# Substitutions in a minibinder designed against an archaeal NADH:ubiquinone oxidoreductase subunit

The target was a protein from a Candidatus Bathyarchaeota archaeon that contains an NADH:ubiquinone oxidoreductase 30 kDa subunit domain. Its site spanned a sheet face, adjoining loops and the C-terminal helix.

Target sequence: MSINDQQKFLDSLEEKGVTDTRLQRLNAAYARTTREKLLEVIEYLRDEGFVHITTITAVDVEEHFDIVYHLRNQGFALNLKVAVPKDDPKIPTITEILPGATLYEREVNDLMGVFPEGHPNPARLILDYDWPEEVYPLRKDMSIESLKEAADKAIEAKENE

Starting binder, a helical design of 92 residues: HHHEALRGLNLDGLSPEERRAAIRRAQRNFIVGRILFAAWLQAYRQVQLVGDDSDARDQAKYQIDKLLELLAGASDDERKAFFDFVRDFLNQ

This is the structural model for those sequences.
């Protein structure tokens, strides 16, 4: 797939509610969409050959959270960003379209507190099931002191029950 | 996970009270170290995937800066647990 073919593909994504497309170099692209368009965009990308999800990452950018879906069509990597409001930190699960996302969505929920609505098993993956609610290690406002306090509380909860 | 937290812990000669405190400290070190490792792994993956794009590098830098902040405030034992997790991951 030539660099011109890849650029044309990115341009075609704008009809799906994708914005800020950029071909960084051959086989490496970035784009943004909304929570409302995410499932439609992911389904289109899968149908176009993006059947591999490498990982999902989350960033606290002060005004909102960015969730980044790292997708791959063979050698062509597409990093799709979605803004999620901090006062409603939810995003639809993509697991019915790309089952490989299952554990990555649980990880993001544990670490950043972005809930994957419709996930088949949204249980904690990294954090203990007794972990205090609303303590999310990757958020900007998290301190090592708060993290230690949360760990101590989880240990105490297990000891008492 | 509880058994792994206590691996190599020496409780010989400790009073019941001292033994309980040592177990609690080992459990906290393991939990904090595991969380720091998970944060490191997210940063590691993002750096490997985003390449030379300046905007993507800024986002990866966020993950790295957050990890370094947490590590700087961690105890020596918590940092050791973190490094043990990283070493074990890299040896796989």
């Amino acid at each position: 797939m030539s660099i011109n073919d890849q650029q044309k593909f990115l341009d075609s994504l704008e009809e799906k509610g994708v914005t800020d497309t950029r071909l960084q170099r051959l086989n490496a692209a970035y784009a943004r969409t909304t929570r409302e368009k995410l499932l439609e965009v992911i389904e289109y990308l899968r149908d176009e050959g993006f059947v591999h999800i490498t990982t999902i990452t989350a960033v606290d950018v002060e005004e909102h959270f960015d969730i980044v879906y790292h997708l791959r069509n063979q050698g062509f990597a597409l990093n799709l960003k979605v803004a999620v409001p901090k006062d409603d930190p939810k995003i639809p699960t993509i697991t019915e379209i790309l089952p490989g996302a299952t554990l990555y969505e649980r990880e993001v929920n544990d670490l950043m507190g972005v809930f994957p609505e419709g996930h088949p098993n949204p249980a904690r993956l990294i954090l203990d099931y007794d972990w205090p609610e609303e303590v999310y290690p990757l958020r900007k406002d998290m301190s090592i002191e708060s993290l230690k306090e949360a760990a101590d509380k989880a240990i105490e909860a297990k000891e008492n029950e | 996970h509880h058994h792994e937290a206590l691996r190599g812990l020496n409780l010989d000669g400790l009073s019941p009270e001292e033994r309980r405190a040592a177990i609690r400290r080992a459990q906290r070190n393991f939990i904090v170290g595991r969380i720091l490792f998970a944060a490191w792994l997210q940063a590691y993956r993002q750096v490997q995937l985003v390449g030379d794009d300046s905007d993507a590098r800024d986002q990866a830098k966020y993950q790295i800066d957050k990890l370094l902040e947490l590590l700087a405030g961690a105890s020596d034992d918590e940092r050791k647990a973190f490094f043990d997790f990283v070493r074990d991951f890299l040896n796989q």

All structures and effects were computed, and none was determined by experiment. Each variant was built on and compared with the incumbent, the best design so far. Substitutions were always in the binder, and the residues they contacted belonged to the target.

## Helix 1 and the target's C-terminal helix

Q27E/W40F altered helix 1, where Q27 lay against target I155 and W40 had no lasting contact. Computationally, the variant bound comparably to the incumbent. E27 gained a salt bridge to K158 but approached E159, so attraction and repulsion may have cancelled.

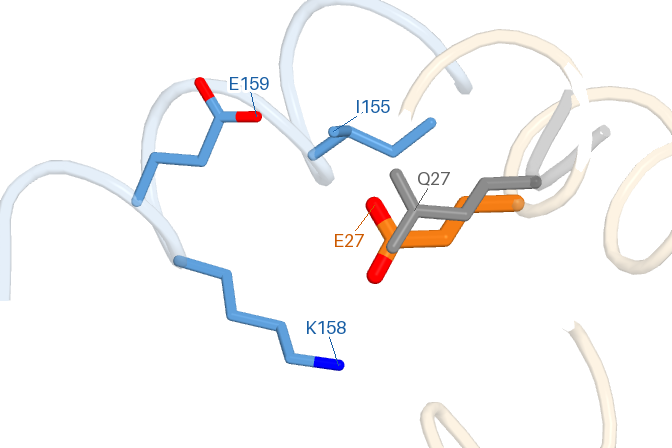
Q27E beside target I155, K158 and E159, with the old side chain gray, the new one orange and target residues blue. The close-ups each come from a single predicted structure, whose polar contacts are dashed; a bond that most other predictions lack is treated as absent in the text.

R28N/I31F replaced a salt bridge to target D152 and an isoleucine resting on A151 and I155. The pair reduced predicted binding. F31 kept those partners, while N28 offered D152 only a hydrogen bond. Either the lost charge or the bulkier ring could have been responsible.

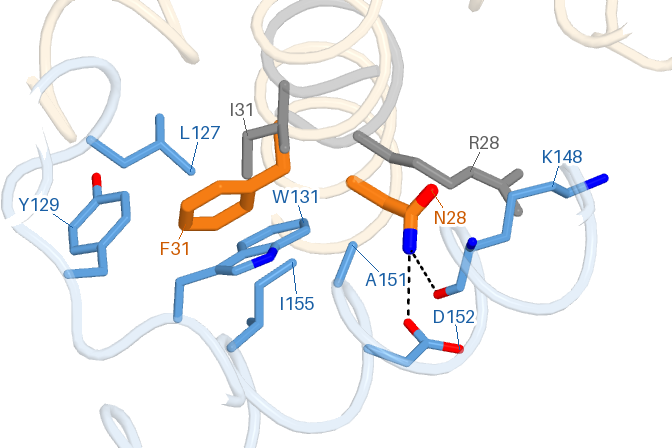
R28N/I31F near target W131, A151, D152 and I155.

## The sheet face and adjoining loops

In Q46H/Y62K, the original helix 1 glutamine touched target T57, while the helix 2 tyrosine met V59, D60 and K140 and hydrogen-bonded to the L138 backbone. The variant was predicted to bind more strongly and became the incumbent. H46 still touched T57 and K62 retained only V59, so these contacts did not explain the gain.

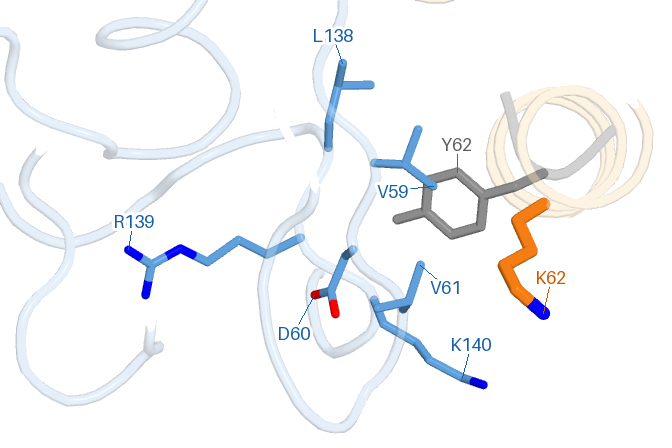
Y62K near target V59, D60, L138 and K140.

A38L/E78K enlarged a helix 1 alanine adjoining target L111 and reversed a helix 3 charge paired with K148. Relative to the incumbent, it weakened the modelled association. L38 touched I126 instead of L111, and K78 stayed against K148 without the salt bridge, a plausible cost.

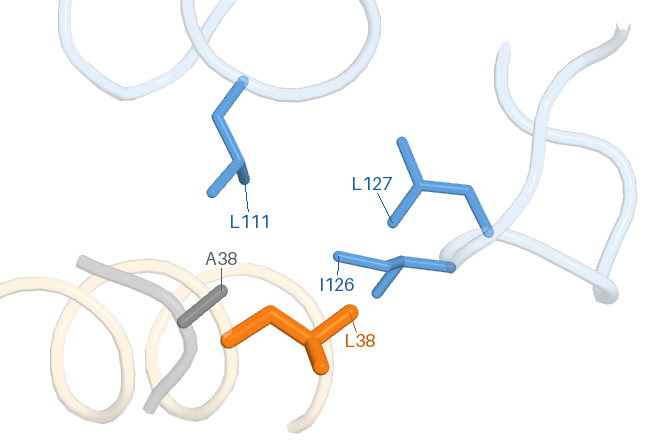
A38L among target L111, I126 and L127.

A38M/S75N changed the same alanine and a loop serine that grazed target K148. The variant probably bound about equally, according to the prediction. M38 reached E107, L111 and I126, while N75 remained peripheral. Position 38 apparently had room for a flexible side chain.

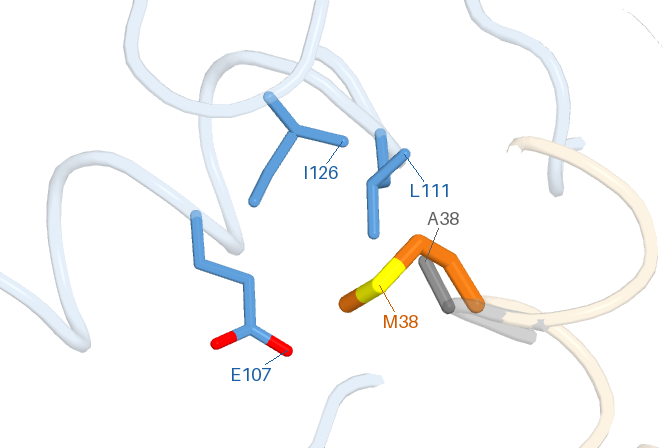
A38M among target E107, L111 and I126.

## Polar contacts of helices 1 and 2

Q27I/R28Q replaced the glutamine on target I155 and the arginine that touched K148 and paired with D152. Computed binding was comparable to the incumbent's. I27 stayed on I155 and Q28 hydrogen-bonded to D152, suggesting that the salt bridge was dispensable in this combination.

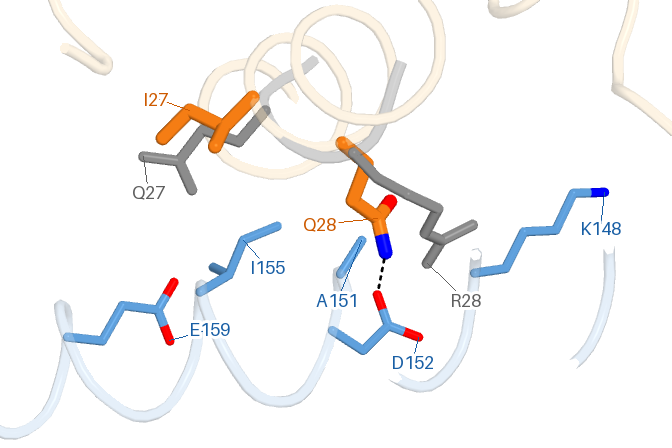
Q27I/R28Q near target K148, D152 and I155.

R28Q/Q63Y combined that arginine substitution with one in helix 2, where Q63 touched target V59 and hydrogen-bonded to the A58 backbone. Predicted binding fell. Q28 again bonded to D152, while Y63 lay against A58 and L138 without the hydrogen bond. Suspicion rested on the tyrosine, although I27 might have compensated for Q28 earlier.

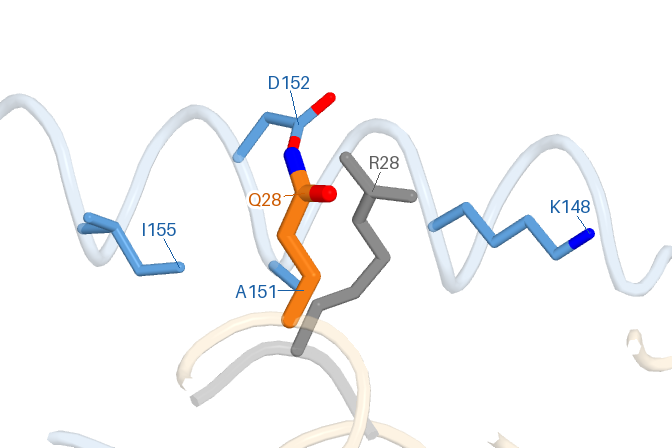
R28Q near target K148, A151, D152 and I155.

K66R/L70F altered helix 2, where K66 hydrogen-bonded to the backbone of target R139, K140 and M142, and L70 contacted I144 and L147. The variant was expected to bind less strongly than the incumbent. R66 lost the K140 bond, and F70 touched S143 and I144 but not L147. Arginine may have fitted the loop less well than lysine's compact ammonium group.

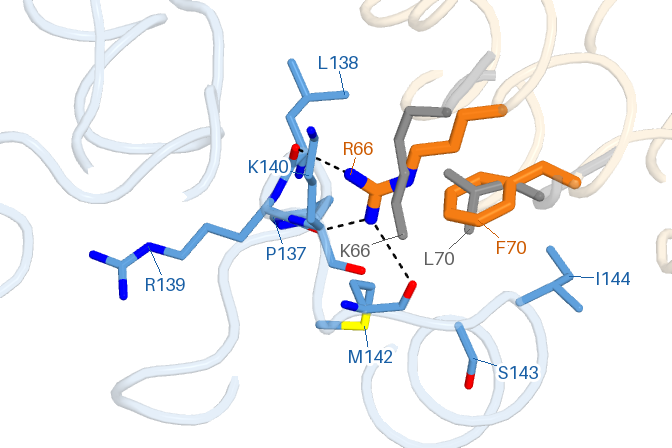
K66R/L70F along target R139, K140, M142 and I144.

R34K/E78Q replaced a helix 1 arginine bonded to the target I126 backbone and the glutamate paired with K148. The modelled association weakened. K34 only brushed I126 and D128, and Q78 scarcely reached K148. Both replacements of E78 had thus accompanied a decline, though neither was tested alone.

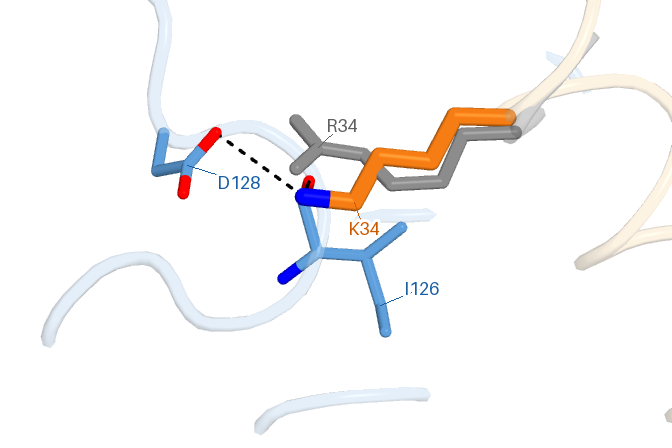
R34K near target I126 and D128.

R28E/V32E replaced the partner of target D152 and a helix 1 valine in slight contact with I144 and K148. The variant was predicted to bind far worse. E28 placed a negative charge beside D152, and E32 lay against L147 and K148, bonding to the latter's backbone. Repulsion and a charge against a hydrophobic surface probably both contributed.

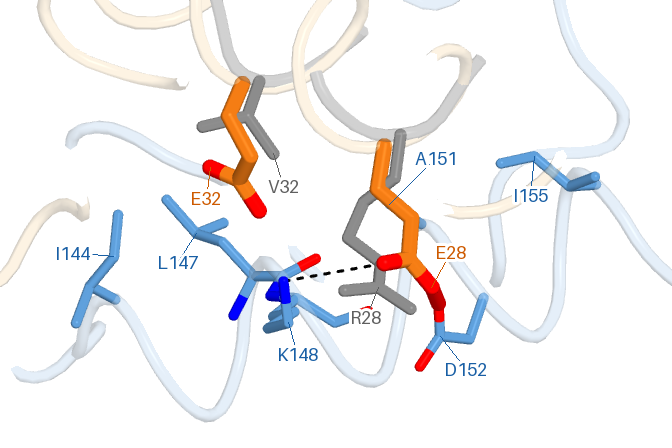
R28E/V32E facing target L147, K148 and D152.

## The interface rim and hydrophobic center

D52P/D53Q altered the loop between helices 1 and 2, where D52 skimmed target R25 and D53 rested on Q24 and Y30. Computationally, the variant bound much like the incumbent. P52 made no persistent contact and Q53 kept Q24, consistent with a tolerant rim.

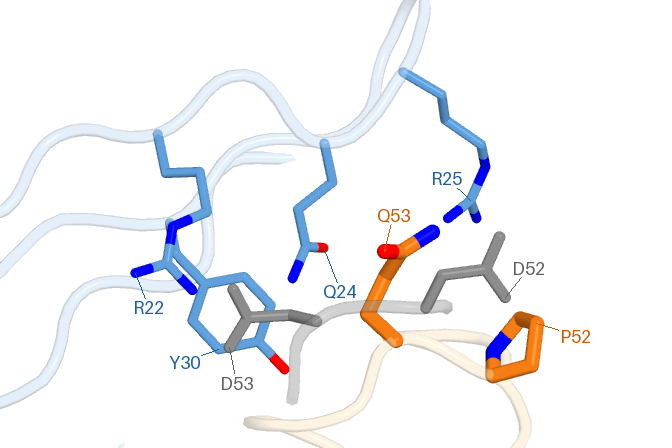
D52P/D53Q near target R22, Q24, R25 and Y30.

I35F/Q42L changed helix 1, where I35 sat against target L127, W131 and P137, and Q42 touched T57 and hydrogen-bonded to the A58 backbone. The pair lowered predicted binding. F35 exchanged L127 for V135, M142 and L147, while L42 touched T57, L111 and L138. The added hydrophobic contact may not have repaid the lost hydrogen bond, or the ring may have crowded the site.

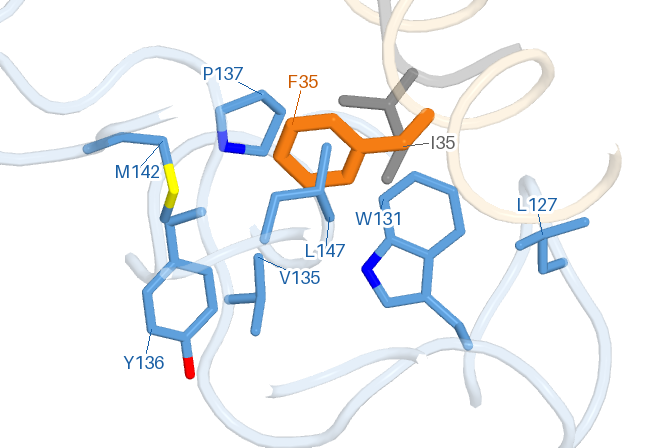
I35F among target L127, W131, P137, M142 and L147.

H2W/Q63A replaced an N-terminal histidine without stable contacts and the glutamine bonded to target A58. The variant was computed to bind about as strongly as the incumbent. W2 reached I155 and K158, while A63 lost contact. Unless W2 compensated, the bond from Q63 mattered little, implicating bulk in the earlier Q63Y result.

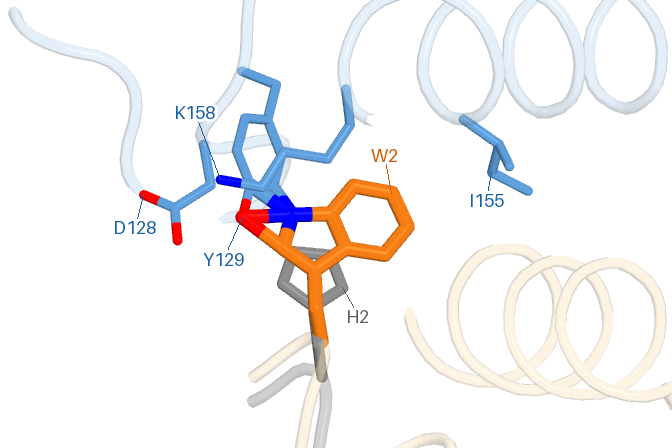
H2W near target I155 and K158.

I35V/S75D shortened the isoleucine on target L127, W131 and P137 and charged the serine near K148. It left the modelled association essentially unaltered. V35 kept W131 and P137, and D75 stayed marginal, suggesting that a smaller aliphatic residue sufficed at position 35.

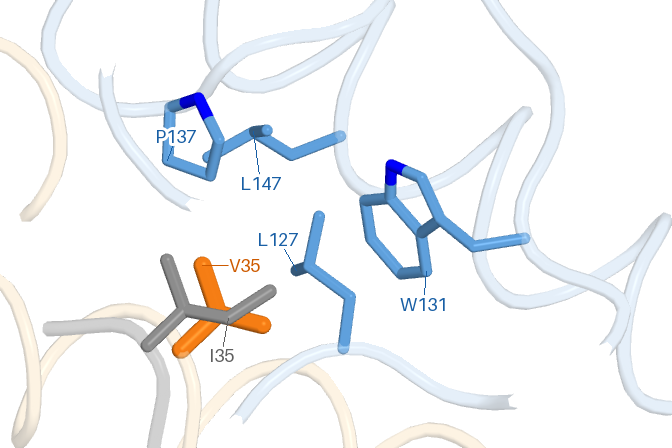
I35V near target L127, W131 and P137.

## Helix 2 and the target's long loop

K62Y/L70F restored tyrosine in place of the lysine touching target V59 and replaced the leucine on I144 and L147. The variant was predicted to bind better and became the incumbent. The pose shifted, with Y62 lying along R139, K140 and M142 and hydrogen-bonding to the R139 and M142 backbone, while F70 touched I144. Because L70F had accompanied a decline with K66R, and Y62K a gain with Q46H, the benefit probably depended on the combination and the new pose.

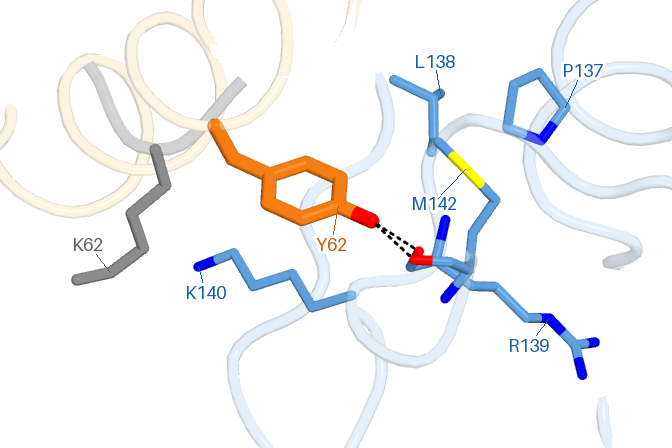
K62Y near target R139, K140 and M142, with the old binder laid onto the new pose.

## Requirements of the site

This last incumbent was the best design. It differed from the start only by Q46H/L70F, yet had a confidently modelled interface and was predicted to bind far better.

Final binder: HHHEALRGLNLDGLSPEERRAAIRRAQRNFIVGRILFAAWLQAYRHVQLVGDDSDARDQAKYQIDKLLEFLAGASDDERKAFFDFVRDFLNQ

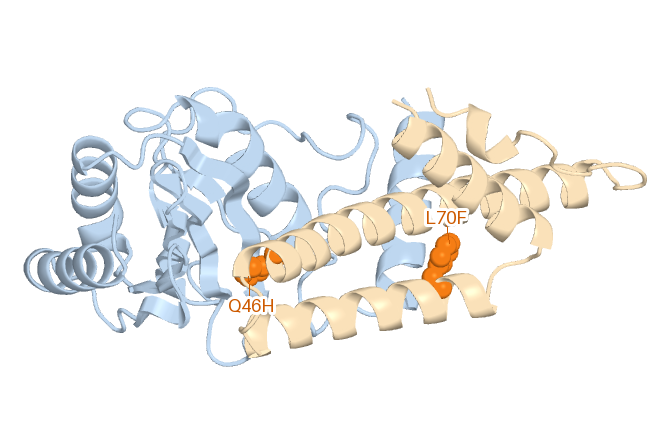
The final complex, with the target pale blue, the binder pale orange and side chains that differ from the start as orange spheres.

The predictions favored aliphatic residues at binder positions 31, 32, 35 and 36, covering target L127, W131, P137, L147, A151 and I155. Binder R24 and R28 complemented acidic E156, E159 and D152. On the sheet, binder Q42 bonded to the A58 backbone and H46 to T57. From helix 2, Y62 engaged the backbone of the target's long loop, while K66 and F70 covered I144. Binder positions 27, 52, 53 and 75 appeared tolerant.

Since substitutions came in pairs, individual assignments remained inferences. The predictions argued most strongly against acidic residues at binder positions 28 and 32 together. More tentatively, they disfavored aromatic bulk at 31, 35 or 63, leucine at 42, arginine at 66, and replacing R34 or E78, whose contacts belonged to the earlier pose.